Q: The target is a dinitrogenase iron-molybdenum cofactor biosynthesis domain-containing protein from Chloroflexota: MATLKIAVATADGERLTAHFGETPWYEVFTIEDGKIVARERRAKPYHDDHDHEPGAHAGEHRHGGGGRNFFEPIQDCQILIAGGMGERAYEWAKSLGLEVYLTKGKVEEVVQAYLDGTLQHDPRRVHRSHH

The starting antibody Fv, numbered sequentially along each chain, is: VH: EVQLVESGGGLIQPGGSLRLSCVVSGFNIDLSKMSWIRQAPGKGLEWVSVIDLVGRASYADSVKGRFTISRDSSQNTLYLQMNSLRAEDTAVYYCARTLPVNNAWGQGTLVTVSS VL: DIQMTQSPSPLSASVGDRVTITCQASQDIYKYLNWYQQKPGKAPKLLIHDAKFLQAGVPSRFSGSGSGTDFTFTISSLQPEDIATYYCQQDLEYPLTFGGGTKVEIK

In silico complex, binder last:
């Protein structure tokens, strides 16, 4: 029986956050027979708000190394739940085979809602990157 | 290499039953949404059913209550049980994984419902 | 159910022509619109997902645009191998629904 893994982007392990690029953690839930059997936290590459300060040096890399591969830590997951994403990151996740749900709420509640079949994806939480 | 191979089509009388199989290799059927899509001869495509990663199924209204999608994880096989068949169910039936990055379709199997 | 209305059908054009196919949804589907190509005797092949994103290996002469209810599929310079039927399909909600198809022929 295959093992399903669900990743939830979060800043505090308790609630979803609106800005995927700024979120430093994933909570990864392992599902067997429709039930949560494990939960672990994984570090996620992210943008720091301080990157918007005037005079920031060109080429300075944000957290997570040289390339912002937001999805490297969750290559073993099938489902990504987050509070909101830019269009580029959203399409990147889908191109890697992730099924993405954008919503609000508490981490455990959204995972259970997915398992119960009641989790709703909100298309408006895909943020336009430009124009 | 990804392969989806449908079988079980054939000629059947109205009111009859048929079970379609789709044997999958190259990926784990439990970790993808899997769909049946059909195409009546000379007509367009019609989505029939999907099964999701936790085993929940959805159906087109035209088949709801008559068709059942299921899977066998140990054989990596998708099924469509078709009961109370009607002439309008005559079509080529495709098994498909419909995710963008790994969109993949079988060759189809023909179901003909005729007296 | 979300109904998808596709036009024109059929369509005849010459090699090198710009071909445009339109698809109209009965309600807002945001950008959740896919384009499939089906050649005679073959299974459909996904060309474009989420209105404008080309699948790997799809030639750049194919493009898509639109959001909401009005979507456009374009072949910038029709080639002989592009003879096929093209389908739009909404991917917002079940039941998933296809347009009626546009058969593209060389005249």
């Amino acid at each position: 029986m295959a093992t399903l893994k669900i990743a939830v982007a979060t800043a505090d392990g308790e609630r979803l956050t609106a800005h995927f690029g700024e979120t430093p953690w994933y909570e990864v839930f392992t599902i067997e027979d429709g039930k949560i059997v494990a939960r672990e936290r994984r570090a996620k590459p992210y943008h720091d708000d301080h990157d918007h300060e005037p005079g920031a040096h060109a080429g300075e890399h944000r957290h997570g190394g040289g390339g912002r591969n937001f999805f490297e830590p969750i290559q073993d997951c099938q489902i990504l739940i987050a509070g909101g994403m830019g269009e580029r990151a959203y399409e990147w996740a889908k191109s890697l085979g992730l099924e993405v749900y954008l919503t609000k709420g508490k981490v455990e509640e959204v995972v259970q809602a997915y398992l119960d079949g009641t989790l709703q994806h909100d298309p408006r939480r895909v943020h336009r990157s430009h124009h | 290499e990804v392969q989806l191979v449908e079988s079980g089509g054939g000629l059947i009388q109205p009111g009859g039953s048929l079970r379609l199989s789709c044997v999958v290799s190259g990926f784990n059927i439990d970790l993808s949404k899997m769909s049946w899509i059909r195409q009546a001869p000379g007509k367009g495509l019609e989505w029939v059913s999907v099964i999701d990663l936790v085993g929940r199924a959805s159906y087109a209204d035209s088949v709801k209550g008559r068709f059942t999608i299921s899977r066998d994880s140990s054989q990596n096989t998708l099924y469509l049980q078709m009961n109370s068949l009607r002439a309008e169910d005559t079509a080529v039936y495709y098994c498909a994984r419909t995710l963008p990055v790994n969109n993949a379709w079988g060759q189809g199997t023909l179901v003909t419902v005729s007296s | 159910d979300i109904q998808m209305t596709q036009s024109p059908s059929p369509l005849s054009a010459s090699v090198g022509d710009r071909v445009t196919i339109t698809c109209q949804a009965s309600q807002d589907i945001y950008k959740y619109l896919n384009w499939y190509q089906q050649k005679p005797g073959k299974a459909p092949k996904l060309l474009i997902h989420d209105a404008k994103f080309l699948q790997a290996g799809v030639p750049s002469r194919f493009s898509g645009s639109g959001s909401g209810t009005d979507f456009t599929f374009t072949i910038s310079s029709l080639q002989p191998e592009d003879i096929a039927t093209y389908y739009c399909q909404q991917d917002l909600e079940y039941p998933l629904t296809f347009g009626g198809g546009t058969k593209v022929e060389i005249k």

A: The structures and effects on binding described here all come from calculation, not from experiment.

Q: The first mutant has heavy L53P, heavy L99N and light F53L. Heavy L53 rests against target L4, Q78 and I79, heavy L99 grazes target G97, and light F53 lies on target E91. What happens?

A: Predicted binding is weaker, so the starting design remains the parent sequence. Heavy N99 hydrogen-bonds to the target G97 backbone and light L53 still meets target E91, but heavy P53 keeps only target L4. Hydrogen bonds lost from heavy R56 and light H49 may add to the cost.

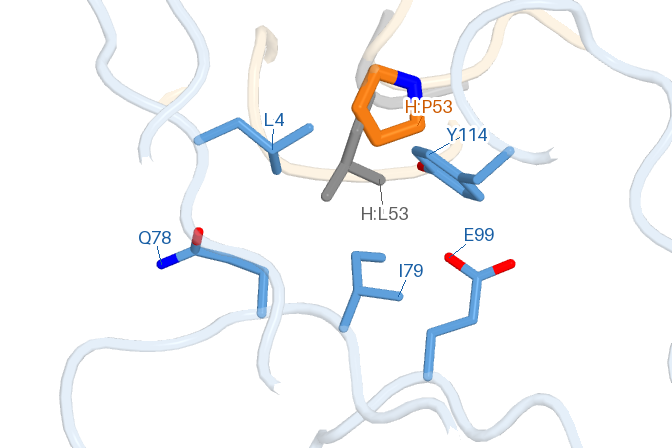
Heavy L53P near target L4, Q78 and I79, with the old side chain gray, the new one orange and target residues blue. Each close-up shows one of several predicted models, with close polar atoms joined by dashes; a bond that most other predictions lack is treated as absent in the text.

Q: What about heavy L53V with light Y30R and L92A? Light Y30 leans on target P123, which light L92 only brushes.

A: Computed binding goes down sharply, and no reliable placement on the target emerges. Losing nonpolar surface at three positions is a possible cause, but there are no contacts to confirm it.

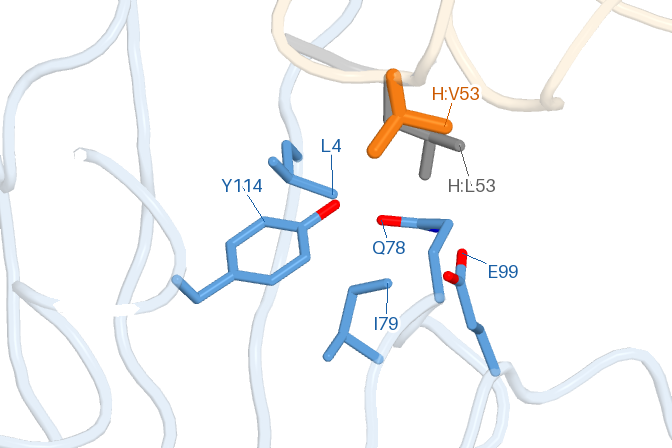
Heavy L53V, superimposed on the parent complex, near target L4, Q78 and I79.

Q: Next come heavy R56I, heavy L99N and light Y94L. Heavy R56 hydrogen-bonds to the backbone of target Y114 and L115 and touches G117. Heavy L99 skims target G97, and light Y94 has no consistent partner.

A: This mutant is favored by the calculation and becomes the parent sequence. Heavy I56 sits against target D116 and heavy V54 gains target Y114, while the other two changes add no contact. Compact nonpolar packing may suit this patch better than a flexible arginine, though no change is isolated.

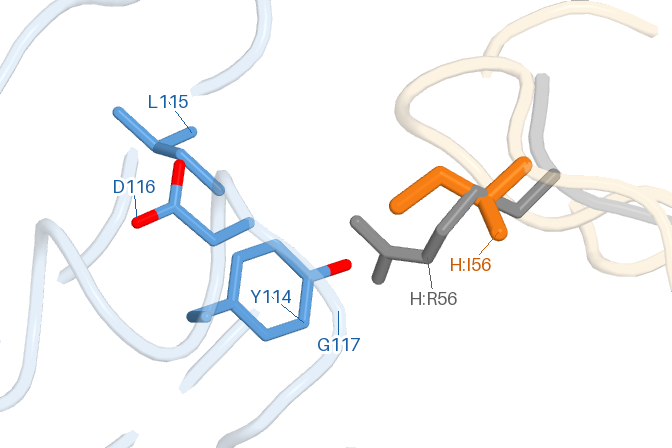
Heavy R56I beside target Y114, L115, D116 and G117.

Q: Heavy L31 now contacts target A2, L4 and Q78. Light Y30 and Y32 both touch target P123, and light Y32 hydrogen-bonds to target Y90 and H121. How do heavy L31F, light Y30A and light Y32M fare?

A: They are predicted to diminish binding greatly. Heavy F31 trades target Q78 for T3, light A30 still meets target P123, and light M32 touches only target H121. Methionine cannot replace the tyrosine's hydrogen bonds, which probably contributes.

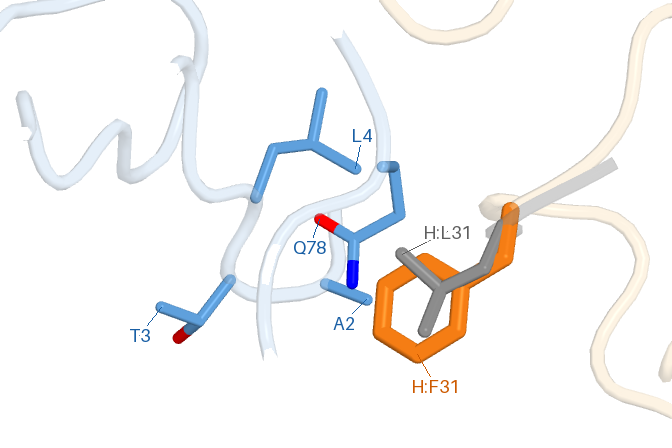
Heavy L31F among target A2, T3, L4 and Q78.

Q: And heavy V101N with light Y30F, where the valine touches target S95 and the tyrosine target P123?

A: Computed binding is about the same, so neither is kept. Both contacts survive, with heavy N101 adding target G97 and light F30 adding target R124. The ring at light 30 seems able to serve without its hydroxyl.

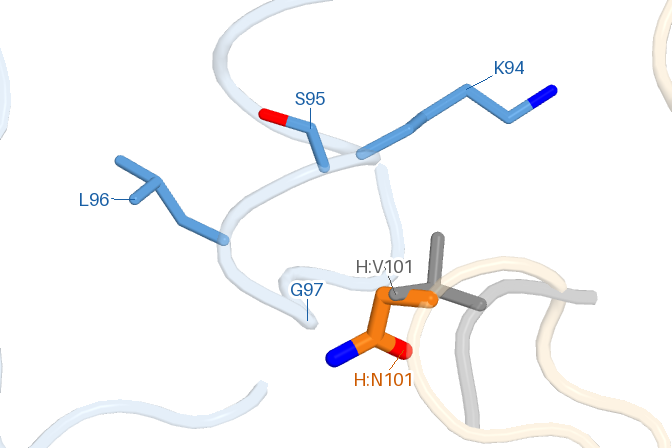
Heavy V101N near target S95 and G97.

Q: Suppose heavy N99L restores the leucine at the fringe of target G97, while light F53R replaces the ring on target E91?

A: Predicted binding is much weaker, and the arrangement of the complex is uncertain. The starting design accommodates that leucine, so suspicion falls on the arginine, even though its charge looks suited to a glutamate.

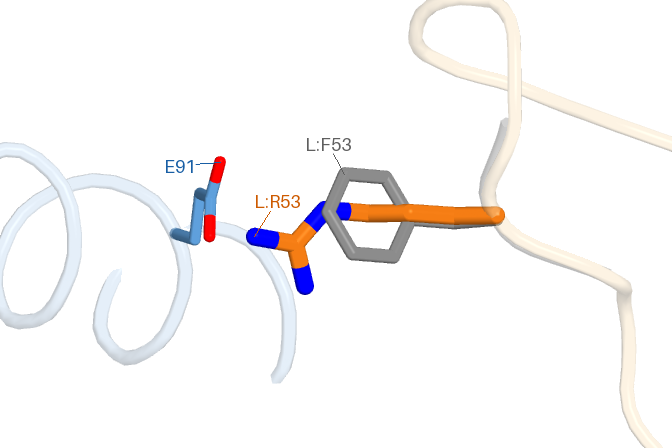
Light F53R, overlaid on the parent complex, beside target E91.

Q: Heavy D30 just reaches target A2, as heavy N99 does target G97. What comes of heavy D30L and N99D?

A: The pair is strongly disfavored by the calculation, with no dependable binding geometry. Aspartate lacks asparagine's side-chain hydrogen-bond donor and might sit badly beside backbone carbonyls, but either change could be responsible.

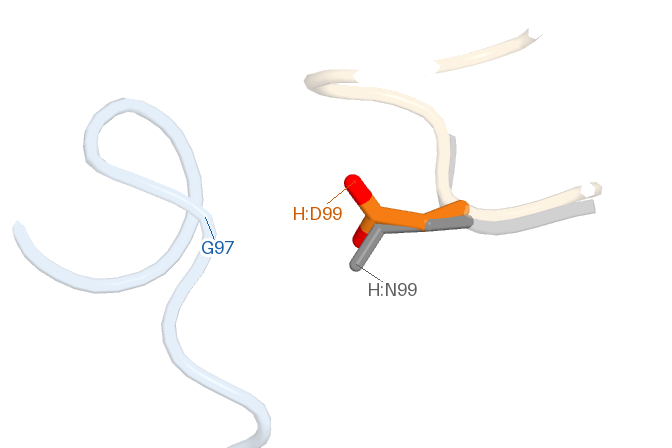
Heavy N99D, placed on the parent complex, next to target G97.

Q: What about heavy N102R and light Y32E? Heavy N102 grazes target G97, while light Y32 hydrogen-bonds to target Y90 and H121 and lies against Y90 and P123.

A: Computed binding goes up, and both changes enter the parent sequence. Heavy R102 hydrogen-bonds to the target L96 backbone. Light E32 keeps a bond to target Y90 and forms a salt bridge with K94, while light K52 pairs with target E91. Matching the charges on this helix plausibly outweighs losing the ring.

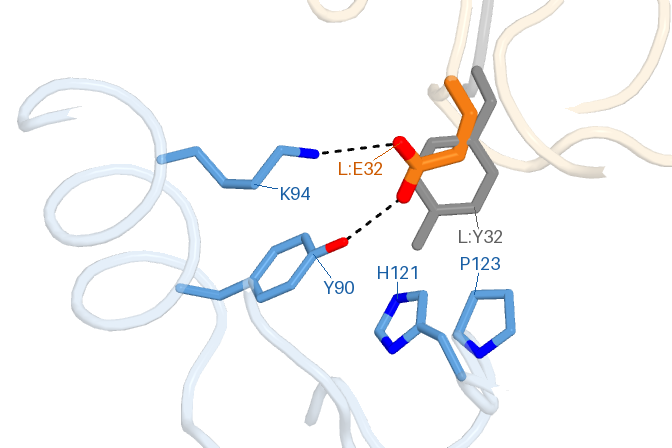
Light Y32E with target Y90, K94, H121 and P123.

Q: On this background, what do heavy L53P and light F53L do? The leucine still touches target L4, Q78 and I79, and the phenylalanine target E91.

A: Predicted binding hardly moves, and the parent sequence stands. Heavy P53 holds only target L4, light L53 retains target E91, and heavy N28 picks up target A2, perhaps offsetting the lost packing.

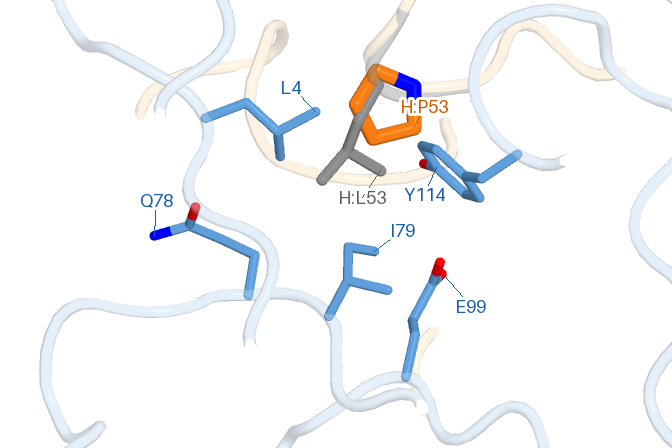
Heavy L53P facing target L4, Q78 and I79.

Q: Heavy I56 lies on target D116, light Y30 on target P123 and R124, and light F53 on target E91. What follows from heavy I56E, light Y30M and light F53L?

A: This mutant is predicted to bind far more weakly. Light M30 keeps both partners, but heavy E56 only skims target G117, light L53 scarcely reaches target E91, and heavy L31 loses target L4. Placing a glutamate near the acidic target D116 may be part of the trouble.

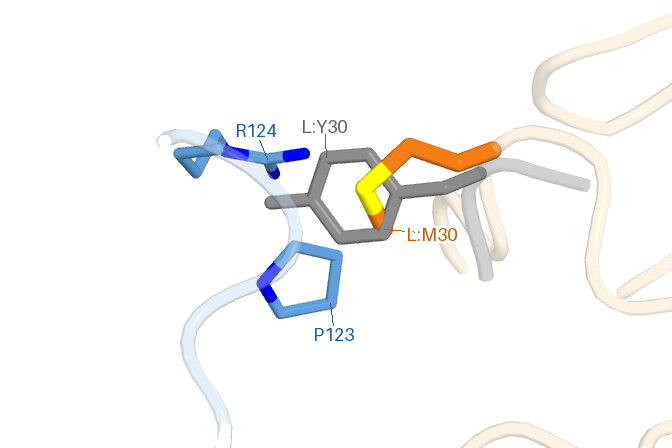
Light Y30M against target P123 and R124.

Q: What if heavy L53P, at the leucine on target L4, Q78 and I79, comes with heavy S58N, at a serine with no regular contact?

A: Computed binding is essentially level, so neither carries forward. Heavy P53 again keeps just target L4, heavy N58 finds no lasting partner, and heavy N99 settles against target G97. The leucine's extra contacts appear dispensable here.

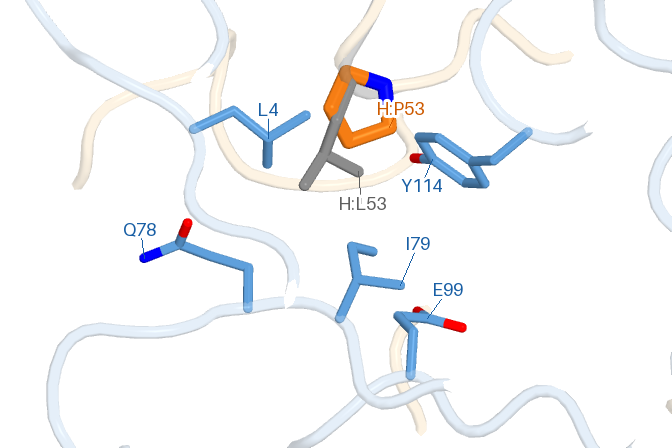
Heavy L53P with target L4, Q78, I79, E99 and Y114.

Q: Heavy L31 touches target A2, L4 and Q78, and light K31 forms a salt bridge with target E87. How do heavy L31Y and light K31Y compare?

A: Predicted binding is far weaker. Heavy Y31 hydrogen-bonds to the target T3 backbone but leaves L4. Light Y31 bonds to the target P123 backbone and reaches V126 and R128, but cannot form the salt bridge. The new contacts apparently fail to repay those losses.

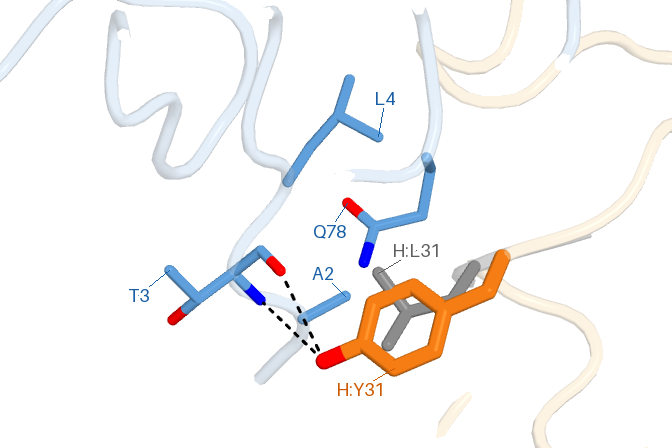
Heavy L31Y alongside target A2, T3, L4 and Q78.

Q: And heavy L31N with light K31P, replacing the same nonpolar contact and salt bridge?

A: Computed binding goes down steeply, leaving no trustworthy model of the complex. Asparagine is a polar substitute for leucine, and proline removes a charge while constraining the loop, so both could contribute.

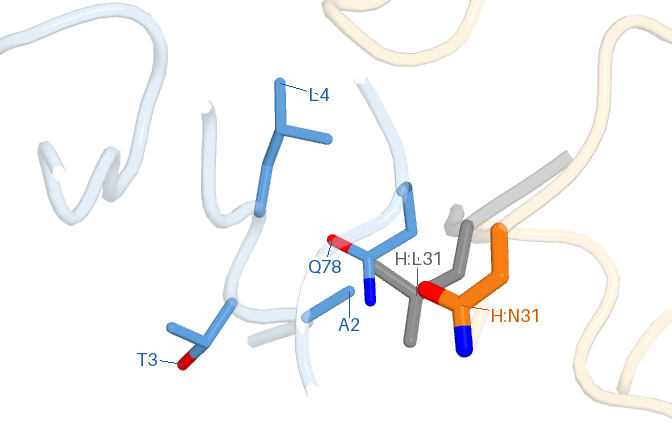
Heavy L31N near target A2, T3, L4 and Q78.

Q: Another mutant combines heavy D52T, heavy L53P and light Q55H. Of the old residues, only the leucine has stable contacts, with target L4, Q78 and I79. What is the result?

A: These changes are predicted to boost binding, and all three join the parent sequence. Heavy T52 brushes target Y114, heavy P53 keeps target L4, and light H55 has no steady partner. Heavy V54 gains target G34, heavy I56 gains target G117, and light Y30 loses target R124 but hydrogen-bonds to E87. Since the proline brings no gain in other combinations, removing the charge at heavy 52 may help the loop settle, though light H55 cannot be excluded.

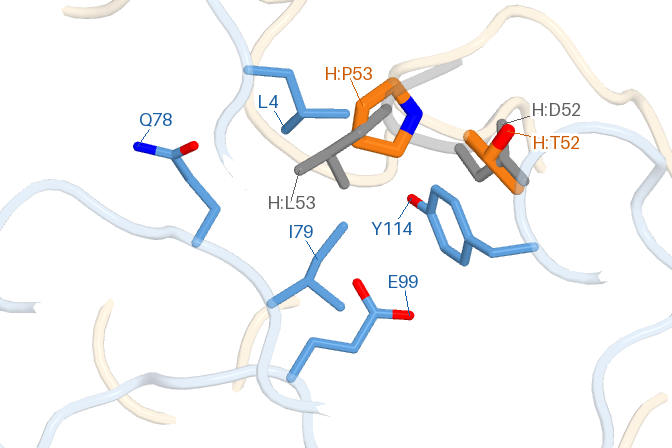
Heavy L53P and D52T near target L4, Q78, I79 and Y114.

Q: Heavy V101 now touches target S95 and G97. Light Y30 bonds to target E87 and contacts Y90, P123, V126 and R128, while light K31 pairs with target E87 and E91. What about heavy V101L, light Y30L and light K31N?

A: The calculation strongly disfavors them. Heavy L101 meets target S95 and L96, light L30 touches only target P123 and R124, and light N31 hydrogen-bonds to target R128. Losing both salt bridges and much of the ring's packing is a likely cause.

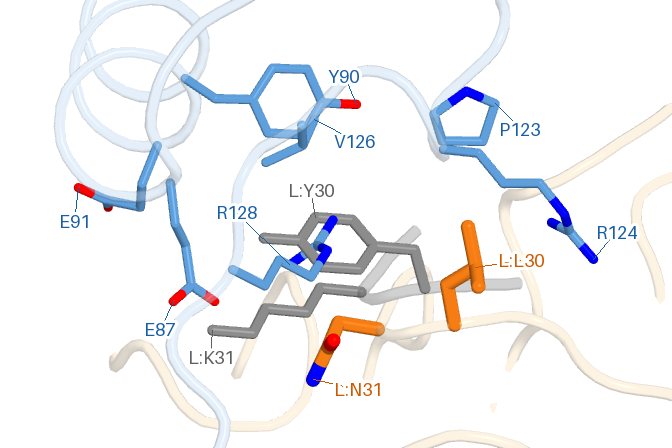
Light Y30L and K31N amid target E87, E91, P123 and R128.

Q: How about heavy T52R, light K31S and light L92F? The threonine grazes target Y114, the lysine bridges target E87 and E91, and the leucine rests on target P123.

A: The mutant is predicted to bind much more weakly. Light F92 keeps target P123, but heavy R52 hardly reaches target G117 and light S31 has no lasting contact. The missing salt bridges, along with reduced packing by heavy V54 and I56, probably matter.

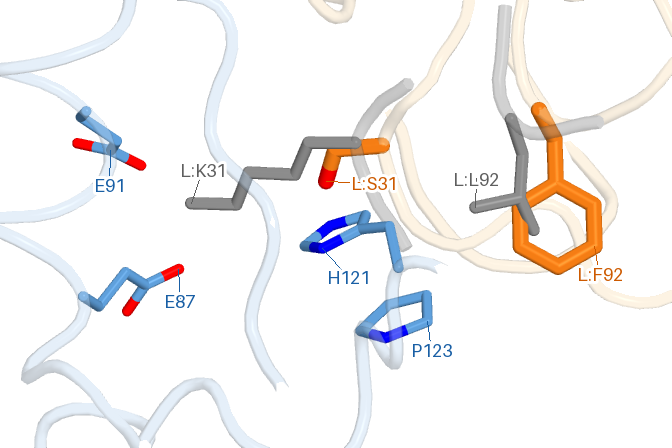
Light L92F and K31S with target E87, E91, H121 and P123.

Q: What of heavy L31P, light Y30W and light K31R? The leucine sits on target A2 and L4, the tyrosine bonds to target E87 and packs around P123, and the lysine pairs with target E87 and E91.

A: Computed binding goes down, so the parent sequence stays. Heavy P31 and light R31 keep their predecessors' partners. Light W30 touches target E87 without the hydrogen bond and loses R128, and heavy V54 loses target G34. These modest differences may explain only part of the drop.

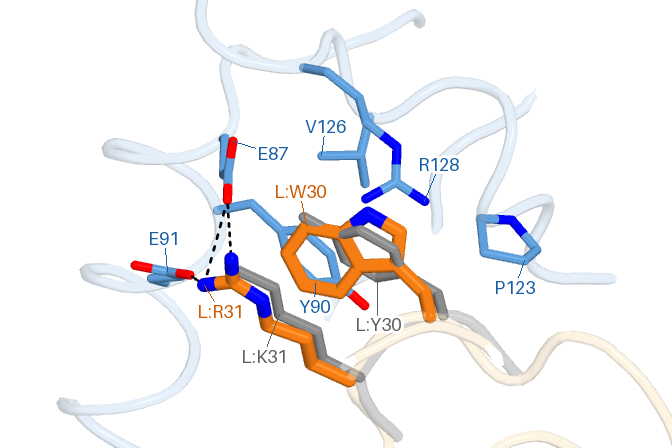
Light Y30W and K31R among target E87, Y90, E91 and P123.

Q: Which design comes out best overall?

A: The one carrying heavy D52T, L53P, R56I, L99N and N102R with light Y32E, Q55H and Y94L. It is predicted to bind far more tightly than the start, in a confidently modelled complex: VH: EVQLVESGGGLIQPGGSLRLSCVVSGFNIDLSKMSWIRQAPGKGLEWVSVITPVGIASYADSVKGRFTISRDSSQNTLYLQMNSLRAEDTAVYYCARTNPVRNAWGQGTLVTVSS VL: DIQMTQSPSPLSASVGDRVTITCQASQDIYKELNWYQQKPGKAPKLLIHDAKFLHAGVPSRFSGSGSGTDFTFTISSLQPEDIATYYCQQDLELPLTFGGGTKVEIK

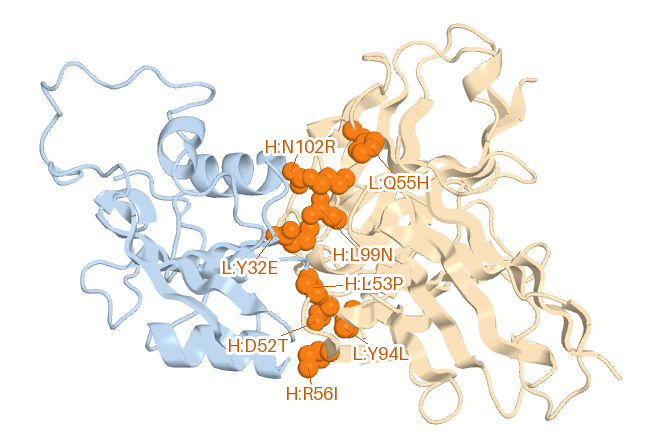
The whole final complex, with the target pale blue, the binder pale orange and side chains that differ from the start as orange spheres.

Q: What does this target want from a binder?

A: The predictions favor complementary charges along the target helix bearing E87, E91 and K94: lysines at light 31 and 52 for the glutamates, and acidic residues at light 32 and 50 for the lysine. They also favor tyrosine or phenylalanine at light 30 against target P123, with light F53 lying on target E91.

On the heavy chain, they favor compact nonpolar side chains: heavy L31 and P53 around target L4, heavy V54 and I56 along target Y114 to G117, and heavy V101 by target S95. Heavy N99 supplies a hydrogen bond to the target G97 backbone.

Because the changes come in groups, each preference is an inference. Still, the predictions argue against removing the positive charge at light 31 or the ring at light 30, replacing heavy L31, or putting acidic residues at heavy 56 or 99.